User: A phenylalanine sits on a helix of the XisI protein from an Armatimonadota bacterium, with acidic residues nearby. How does a 63-residue minibinder fit around it?

The target, possibly one domain of the protein: MRLRLQILERVLCECARFYADPQKYQTVTVFDREGGHYLLLEQGWDGFKRIRRTWVHVDLLEDKFWIQQDETQDGIAVELMAAGVPKERIVLAFQHPSRRQYGEFAAA

The starting binder: LNKKKSRMNKGISLQELKELIEKVPEEERELAQQFIKEKVREEGVTKKEAFEEFKEKMKKLRQ

Structure prediction before any mutation:
Amino acid sequence: MRLRLQILERVLCECARFYADPQKYQTVTVFDREGGHYLLLEQGWDGFKRIRRTWVHVDLLEDKFWIQQDETQDGIAVELMAAGVPKERIVLAFQHPSRRQYGEFAAA
Amino acid sequence: LNKKKSRMNKGISLQELKELIEKVPEEERELAQQFIKEKVREEGVTKKEAFEEFKEKMKKLRQ
């Protein structure tokens, strides 16, 4: 749905700007609109250690936002709800399915 | 351990943080924004936790 796509991309771009540390890391957004995969990546170097990690990963699947990974302390679901996404359209996909039914978000 | 995510510090949105900063005196707002950004980035705290730390720091400096 076009509105949900615009919301997700806007939220991730805002997060990228807030969490950016351009002196240490390059922050990259990857929007695969056809496949419904939306990522916020960090890449760079910590001394001689290569840093390449997914900071946020949300899938847009079956008209819902599946949060596959979320390294933010406040939670990306909070940003989605503030942008108007109802909690029934959000799945904490990083939780085992058996735990989701006790939370405030959708189980599937 | 999951205590950071599950106990007492609920997350706030970037818009909610902006609203909190607007209650700070105008001359301190840029400092607040920079302080909170650095705290969240470097210490892994929530935006609200960083804001409360900023308020405590400024309270001490005024006294």

Reply: That residue is the target's Phe18, and the binder's Leu14, Leu17, Lys37, Val40 and Lys47 lie against it. Lys47 also forms salt bridges with the target's Asp74 and Glu79. Every structure and outcome here is computed, and none is measured.

User: Each round substitutes binder residues in the parent sequence, the best design so far. Say whether predicted binding rises with glycine in place of Ser13, phenylalanine in place of Leu14, leucine in place of Val45 and valine in place of Lys47.

Reply: It doesn't; it falls sharply, and no reliable complex emerges. Valine cannot make Lys47's salt bridges, and phenylalanine may crowd Leu14's spot against the target's Glu14, Phe18 and Glu79.

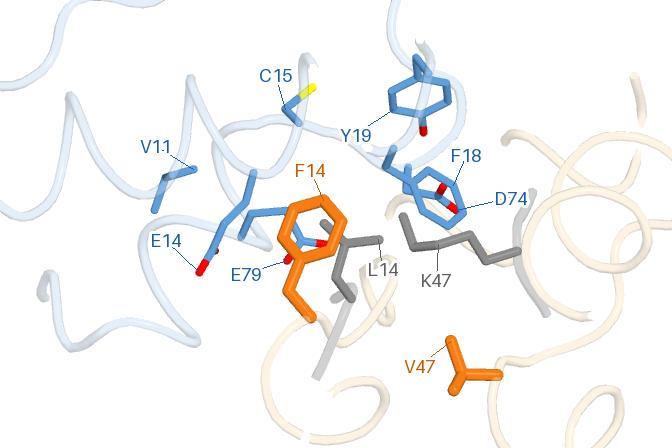
Phenylalanine at 14 and valine at 47 near the target's Phe18, Asp74 and Glu79, with old side chains gray, new ones orange and the target blue. In every panel, a dashed line is a polar contact in that particular model; the discussion ignores those that don't recur across predictions.

User: Would lysine in place of Glu16 and arginine in place of Lys47 disrupt predicted binding?

Reply: No, it looks undisturbed, and the parent sequence stays. Arginine, also long and positive, keeps both salt bridges and adds a hydrogen bond to the target's Tyr19. Position 16 loses only a faint touch on the target's Val78.

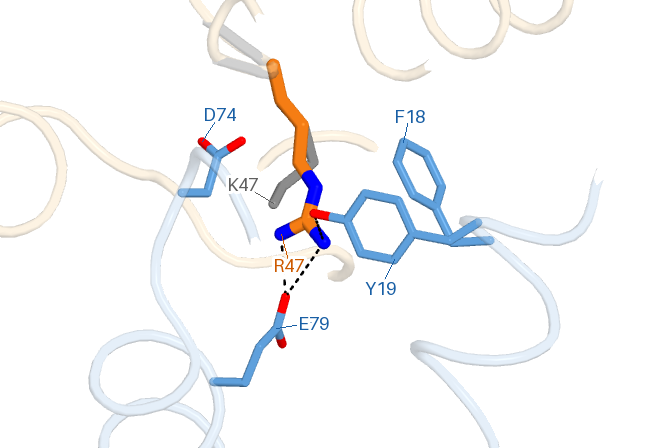
Arginine at 47 with the target's Phe18, Tyr19, Asp74 and Glu79.

User: True or false: methionine in place of Ile12, valine in place of Leu14, asparagine in place of Gly44 and alanine in place of Val45 strengthen predicted binding.

Reply: False; it gets weaker. The shorter Val14 no longer packs against the target's Glu14, a loss that may outweigh Asn44 settling against the target's Gln73. Backbone hydrogen bonds from positions 12 and 14, to the target's Asp74 and Glu79 respectively, survive.

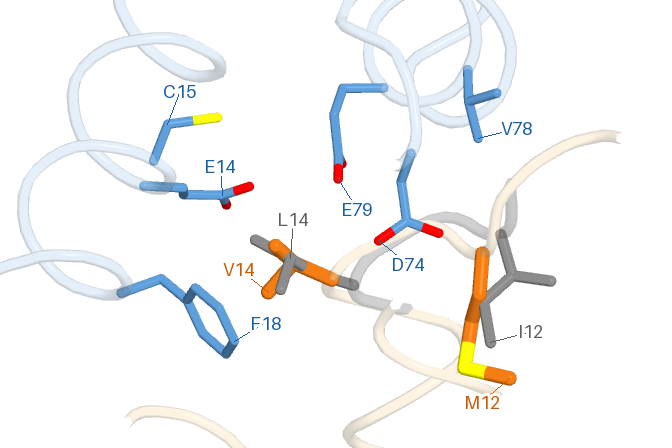
Valine at 14 and methionine at 12 near the target's Glu14, Phe18 and Asp74.

User: Say whether predicted binding rises with proline in place of Gly11, valine in place of Ile36, threonine in place of Lys39 and asparagine in place of Thr46.

Reply: It does, and this becomes the parent sequence. Pro11 rests on the target's Asp74, which glycine only grazed, and may stiffen its loop. Position 46 shifts from that aspartate to the target's Gln73, Val36 brushes the target's Phe18, and Thr39 makes no lasting contact. None can be credited alone.

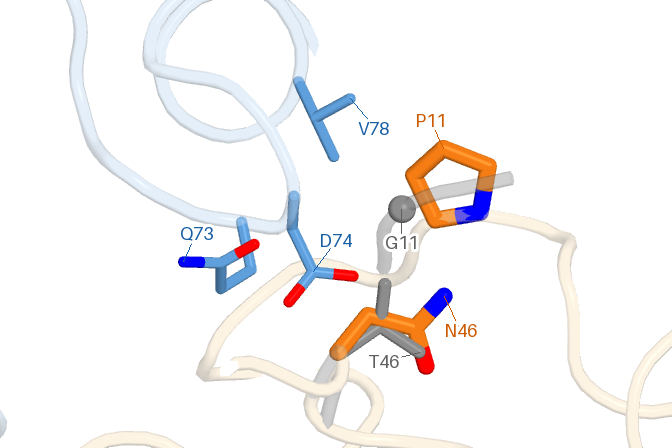
Asparagine at 46 and proline at 11 with the target's Gln73, Asp74 and Val78.

User: Would threonine in place of Ile12, tyrosine in place of Arg41, isoleucine in place of Val45 and methionine in place of Lys47 disrupt predicted binding?

Reply: Yes, severely, leaving no dependable pose. In the parent sequence, Arg41 forms salt bridges with the target's Asp21 and Glu42. Removing its charge along with that of Lys47 probably leaves both acidic patches without their partners.

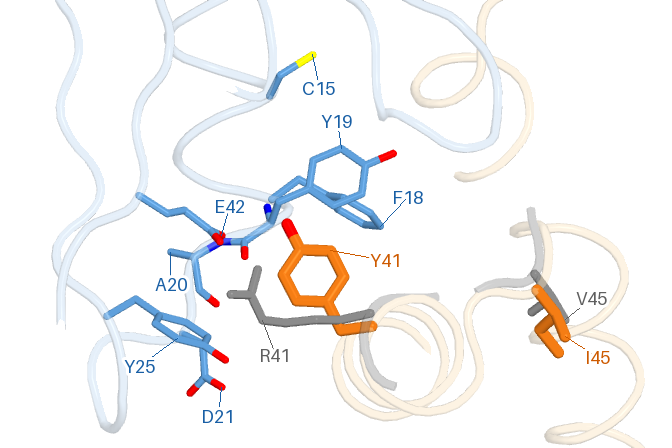
Tyrosine at 41 and isoleucine at 45, overlaid on the parent's pose, with the target's Tyr19, Asp21 and Glu42.

User: True or false: glutamate in place of Pro11 and proline in place of Arg41 strengthen predicted binding.

Reply: False; it gets far weaker, with no trustworthy placement. Proline removes Arg41's charge and could distort the binder's second helix, while glutamate puts a negative charge where Pro11 meets the target's Asp74.

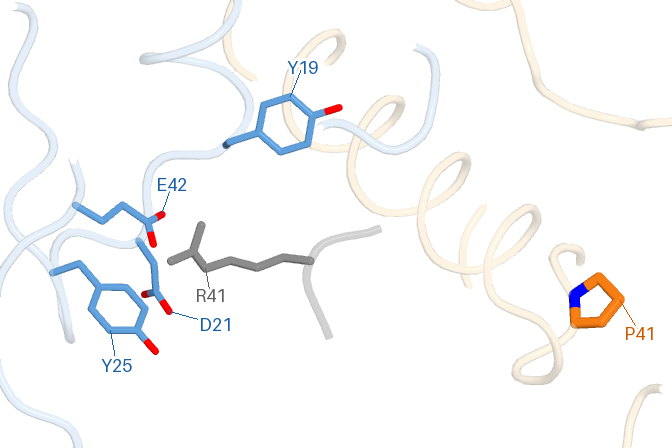
Proline at 41, overlaid on the parent's pose, with the target's Tyr19, Asp21, Tyr25 and Glu42.

User: Say whether predicted binding rises with glycine in place of Asn9 and lysine in place of Glu22.

Reply: It doesn't; it is flat, so neither is kept. Neither position holds a contact with the target before or after, which may explain the tolerance. Elsewhere, Asn46 gains packing against the target's Asp74, to no evident benefit.

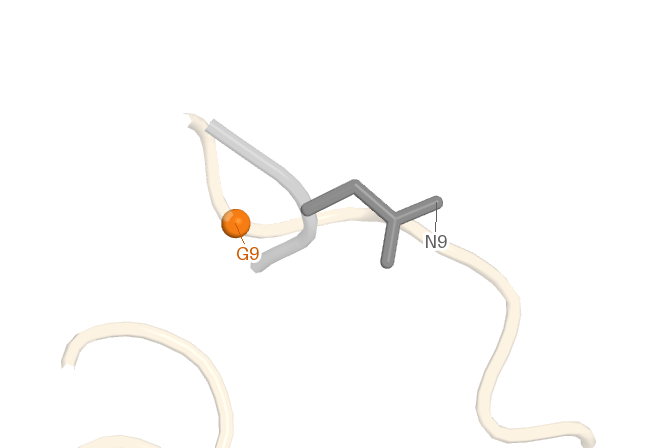
Glycine at 9, with no target residue close enough to draw.

User: Would glutamate in place of Lys10, glutamate in place of Pro11, alanine in place of Ser13 and aspartate in place of Asn46 disrupt predicted binding?

Reply: Yes, badly, and the binder finds no convincing position. Lys10 and Pro11 border the target's Asp74, and Asn46 lies on the neighboring Gln73. Making them all acidic probably brings repulsion.

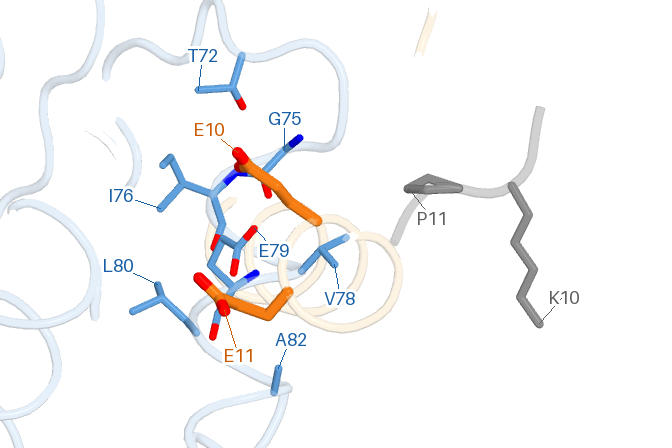
Glutamates at 10 and 11, overlaid on the parent's pose, near the target's Thr72, Val78 and Glu79.

User: True or false: arginine in place of Lys10, asparagine in place of Leu14, tyrosine in place of Leu17 and isoleucine in place of Arg41 strengthen predicted binding.

Reply: False; it weakens greatly, with no credible complex. Both leucines give the target's Phe18 a nonpolar surface, which polar asparagine and bulky tyrosine may spoil. Isoleucine also forfeits Arg41's salt bridges.

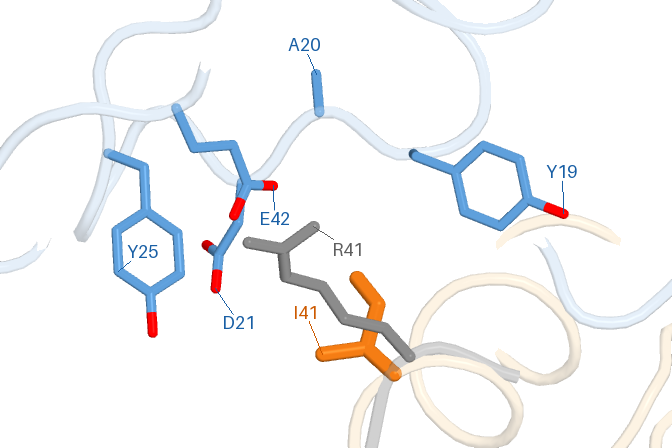
Isoleucine at 41, overlaid on the parent's pose, with the target's Tyr19, Asp21 and Glu42.

User: Say whether predicted binding rises with tyrosine in place of Lys37, isoleucine in place of Arg41, arginine in place of Asn46 and glutamine in place of Lys47.

Reply: It doesn't; it drops steeply, and the pose becomes uncertain. Lys37 lies on the target's Phe18 and hydrogen-bonds to the backbone of the target's Ala20. Its charge goes, along with those at 41 and 47, and the new arginine apparently cannot compensate.

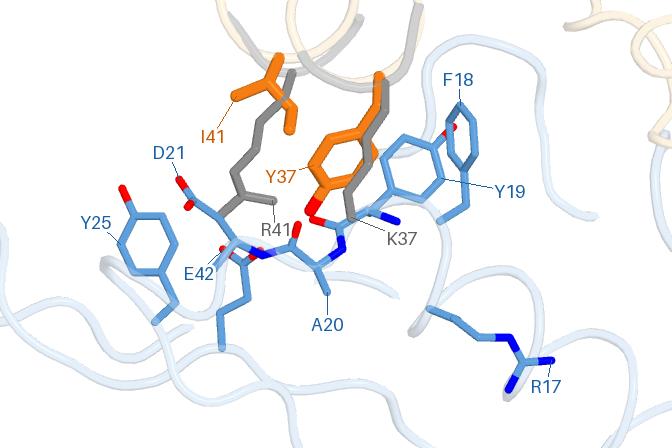
Isoleucine at 41 and tyrosine at 37, overlaid on the parent's pose, with the target's Phe18, Ala20 and Asp21.

User: Would glutamate in place of Leu14 and aspartate in place of Asn46 disrupt predicted binding?

Reply: Yes, heavily; no reliable arrangement appears. Leu14 nestles among the target's Glu14, Cys15, Phe18 and Glu79, where a carboxylate would face like charges. Aspartate at 46 adds another near the target's Asp74, so either could contribute.

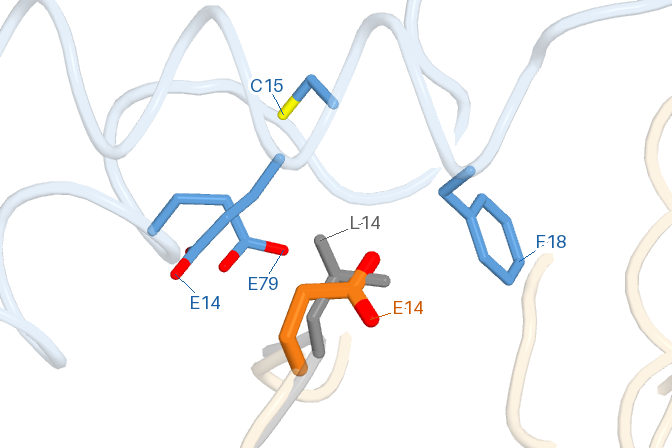
Glutamate at 14, overlaid on the parent's pose, with the target's Glu14, Cys15, Phe18 and Glu79.

User: True or false: proline in place of Lys37, lysine in place of Arg41, arginine in place of Gly44 and tyrosine in place of Lys47 strengthen predicted binding.

Reply: False; it gets much weaker, without a dependable pose. Position 41 stays positive, but tyrosine cannot reproduce Lys47's salt bridges, and proline may kink the helix where Lys37 meets the target's Phe18.

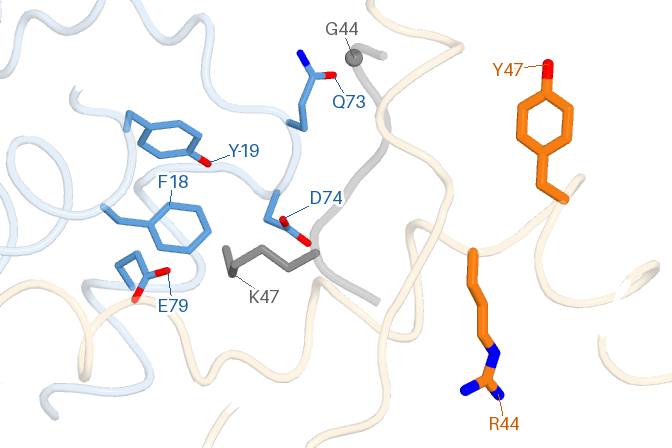
Tyrosine at 47 and arginine at 44, overlaid on the parent's pose, with the target's Phe18, Gln73, Asp74 and Glu79.

User: Say whether predicted binding rises with histidine in place of Ile12 and valine in place of Asn46.

Reply: It doesn't; it plunges, and the binder's placement is unresolved. Ile12 holds the target's Asp74 through its backbone, and Asn46 packs on the target's Gln73. The new side chains may reshape these loops, but the contacts don't explain so large a loss.

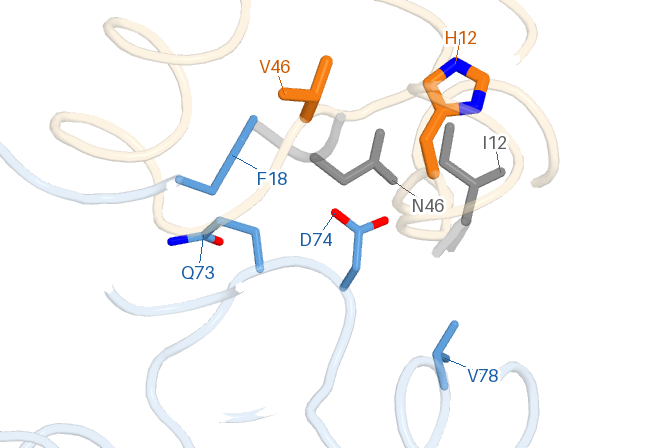
Histidine at 12 and valine at 46, overlaid on the parent's pose, with the target's Phe18, Gln73 and Asp74.

User: Would leucine in place of Gln33 and leucine in place of Lys48 disrupt predicted binding?

Reply: No, they enhance it, and both join the parent sequence. Neither original residue has a steady contact; now Leu33 skims the target's Phe18, while Leu48 still makes none. Elsewhere, Val40 gains the target's Gln73, Asn46 its Asp74, and Lys47 a hydrogen bond to its Tyr19. The leucines, which favor helices, may help indirectly by settling the binder's fold.

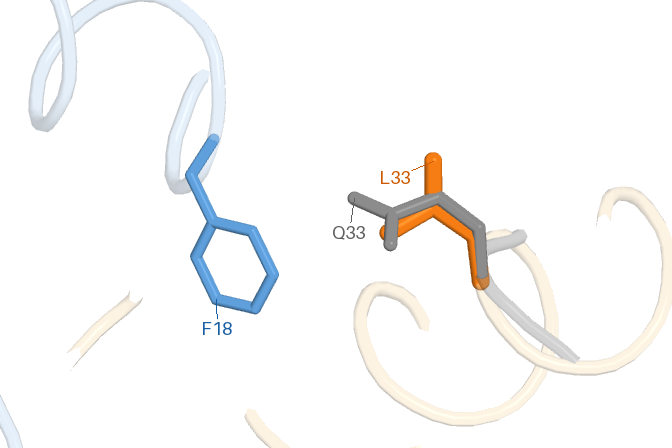
Leucine at 33 with the target's Phe18.

User: True or false: proline in place of Glu26, glutamate in place of Thr39, threonine in place of Asn46 and arginine in place of Lys47 strengthen predicted binding.

Reply: False; it gets far weaker. Thr46 only grazes the target's Gln73 and Asp74, and Arg47 keeps the salt bridges but lacks the bond to the target's Tyr19. Arginine is tolerated in round two and positions 26 and 39 make no steady contact, so the contacts explain this only partly.

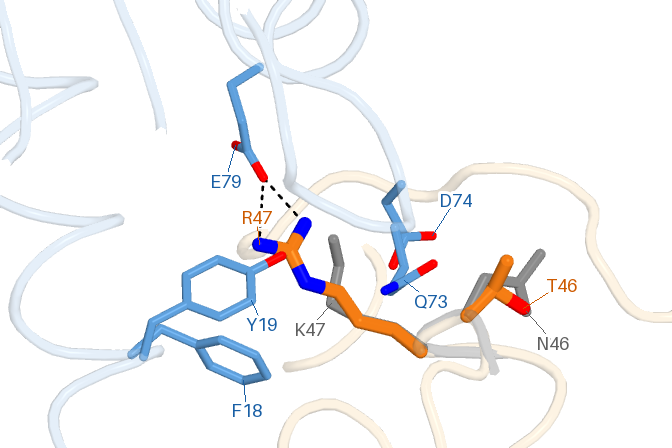
Arginine at 47 and threonine at 46 with the target's Tyr19, Gln73, Asp74 and Glu79.

User: Say whether predicted binding rises with arginine in place of Leu14 and tyrosine in place of Lys37.

Reply: It doesn't; it falls a long way. Arg14 gains a salt bridge with the target's Glu14, and Tyr37 reaches the target's Tyr19. However, position 14 stops packing on the target's Cys15 and Glu79, and Asn46 on its Asp74. Close fit may matter more here than an added charge pair.

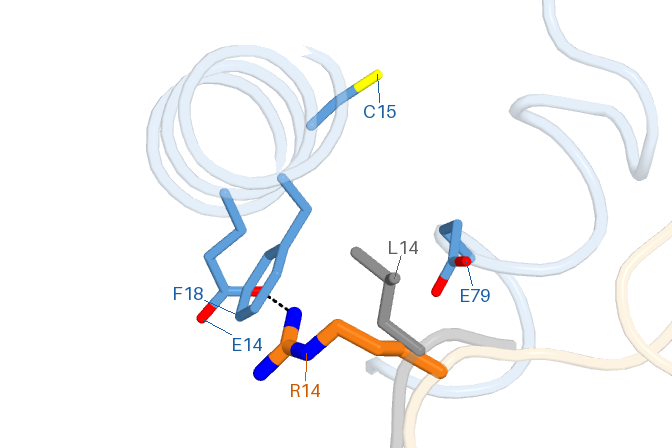
Arginine at 14 with the target's Glu14, Cys15, Phe18 and Glu79.

User: Would arginine in place of Leu14 and phenylalanine in place of Lys47 disrupt predicted binding?

Reply: Yes, drastically, and no trustworthy complex forms. Leucine's nonpolar fit is gone again, and phenylalanine can supply neither Lys47's salt bridges nor its hydrogen bond to the target's Tyr19.

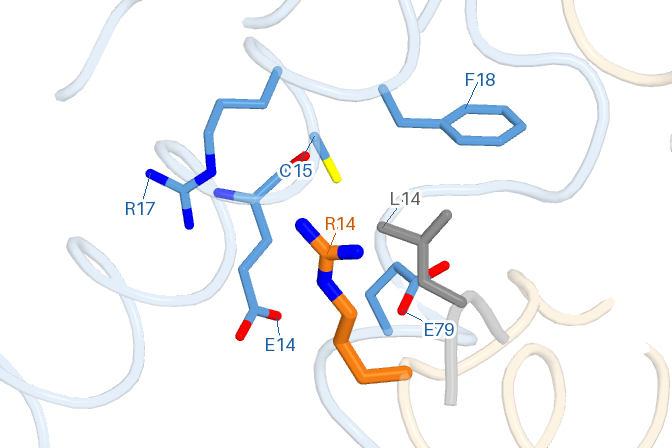
Arginine at 14, overlaid on the parent's pose, with the target's Glu14, Arg17, Phe18 and Glu79.

User: True or false: tyrosine in place of Lys10, isoleucine in place of Leu14, aspartate in place of Lys37 and serine in place of Val45 strengthen predicted binding.

Reply: False; it weakens markedly. Ile14 keeps leucine's contacts, and positions 10 and 45 stay marginal. The short Asp37, though, only brushes the target's Phe18, while Arg41 loses its salt bridge to the target's Asp21 and sits near the target's positive Arg53. Those shifts are the likelier cause.

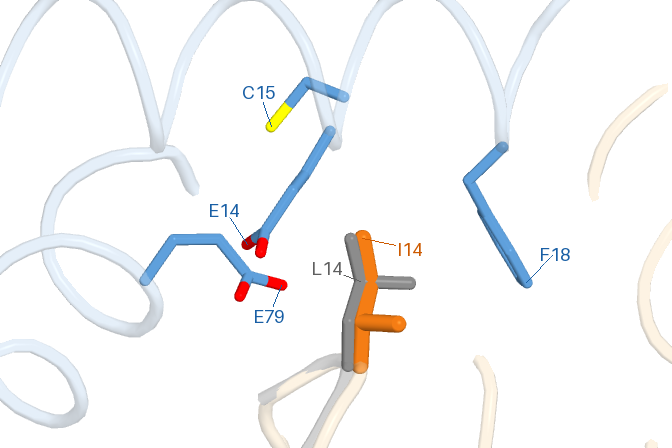
Isoleucine at 14 with the target's Glu14, Cys15, Phe18 and Glu79.

User: Say whether predicted binding rises with alanine in place of Val40 and threonine in place of Asn46.

Reply: It doesn't; it declines. Alanine seems too small to keep Val40's packing on the target's Tyr19 and Gln73. Thr46 holds the target's Asp74 but also lets go of Gln73, and Arg41's salt bridge to the target's Asp21 disappears.

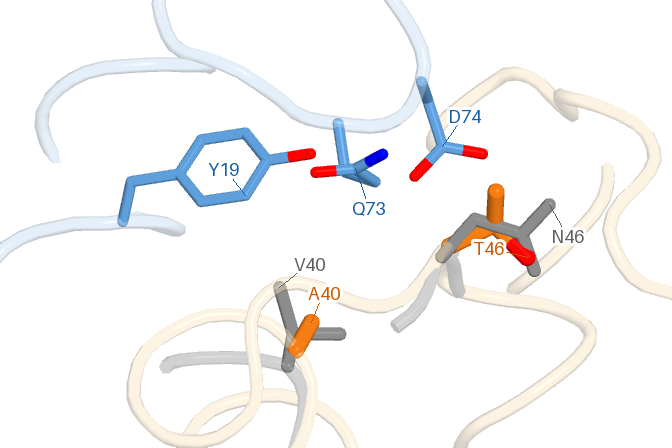
Threonine at 46 and alanine at 40 with the target's Tyr19, Gln73 and Asp74.

User: Which design comes out best, and what does this target want?

Reply: The best is the parent sequence from round fourteen: LNKKKSRMNKPISLQELKELIEKVPEEERELALQFVKETVREEGVNKLEAFEEFKEKMKKLRQ

It carries Pro11, Leu33, Val36, Thr39, Asn46 and Leu48, and is predicted to bind far better than the start, with a confidently modelled interface.

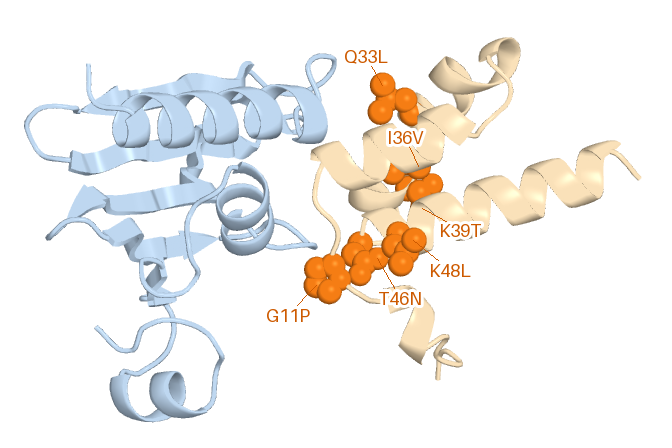
The whole final complex, target pale blue and binder pale orange, with side chains that differ from the start as orange spheres.

The predictions favor nonpolar packing around the target's Phe18 and Tyr19, from the binder's Leu14, Leu17 and Val40 and the long stem of Lys37. They favor long, positive side chains facing the acids: arginine at 41 for the target's Asp21, and lysine at 47 for its Asp74 and Glu79, with arginine there tolerated in one setting. Pro11 and Asn46 fit against the target's loop at Gln73 and Asp74, while the backbone at 12 and 14 supplies hydrogen bonds.

Since substitutions always come in groups, individual effects remain inferences. Still, the predictions argue against neutralizing 41 or 47, adding acids at 10, 11, 37 or 46, making 14 polar or bulky, shrinking 14 or 40, and putting proline at 37 or 41 in the second helix.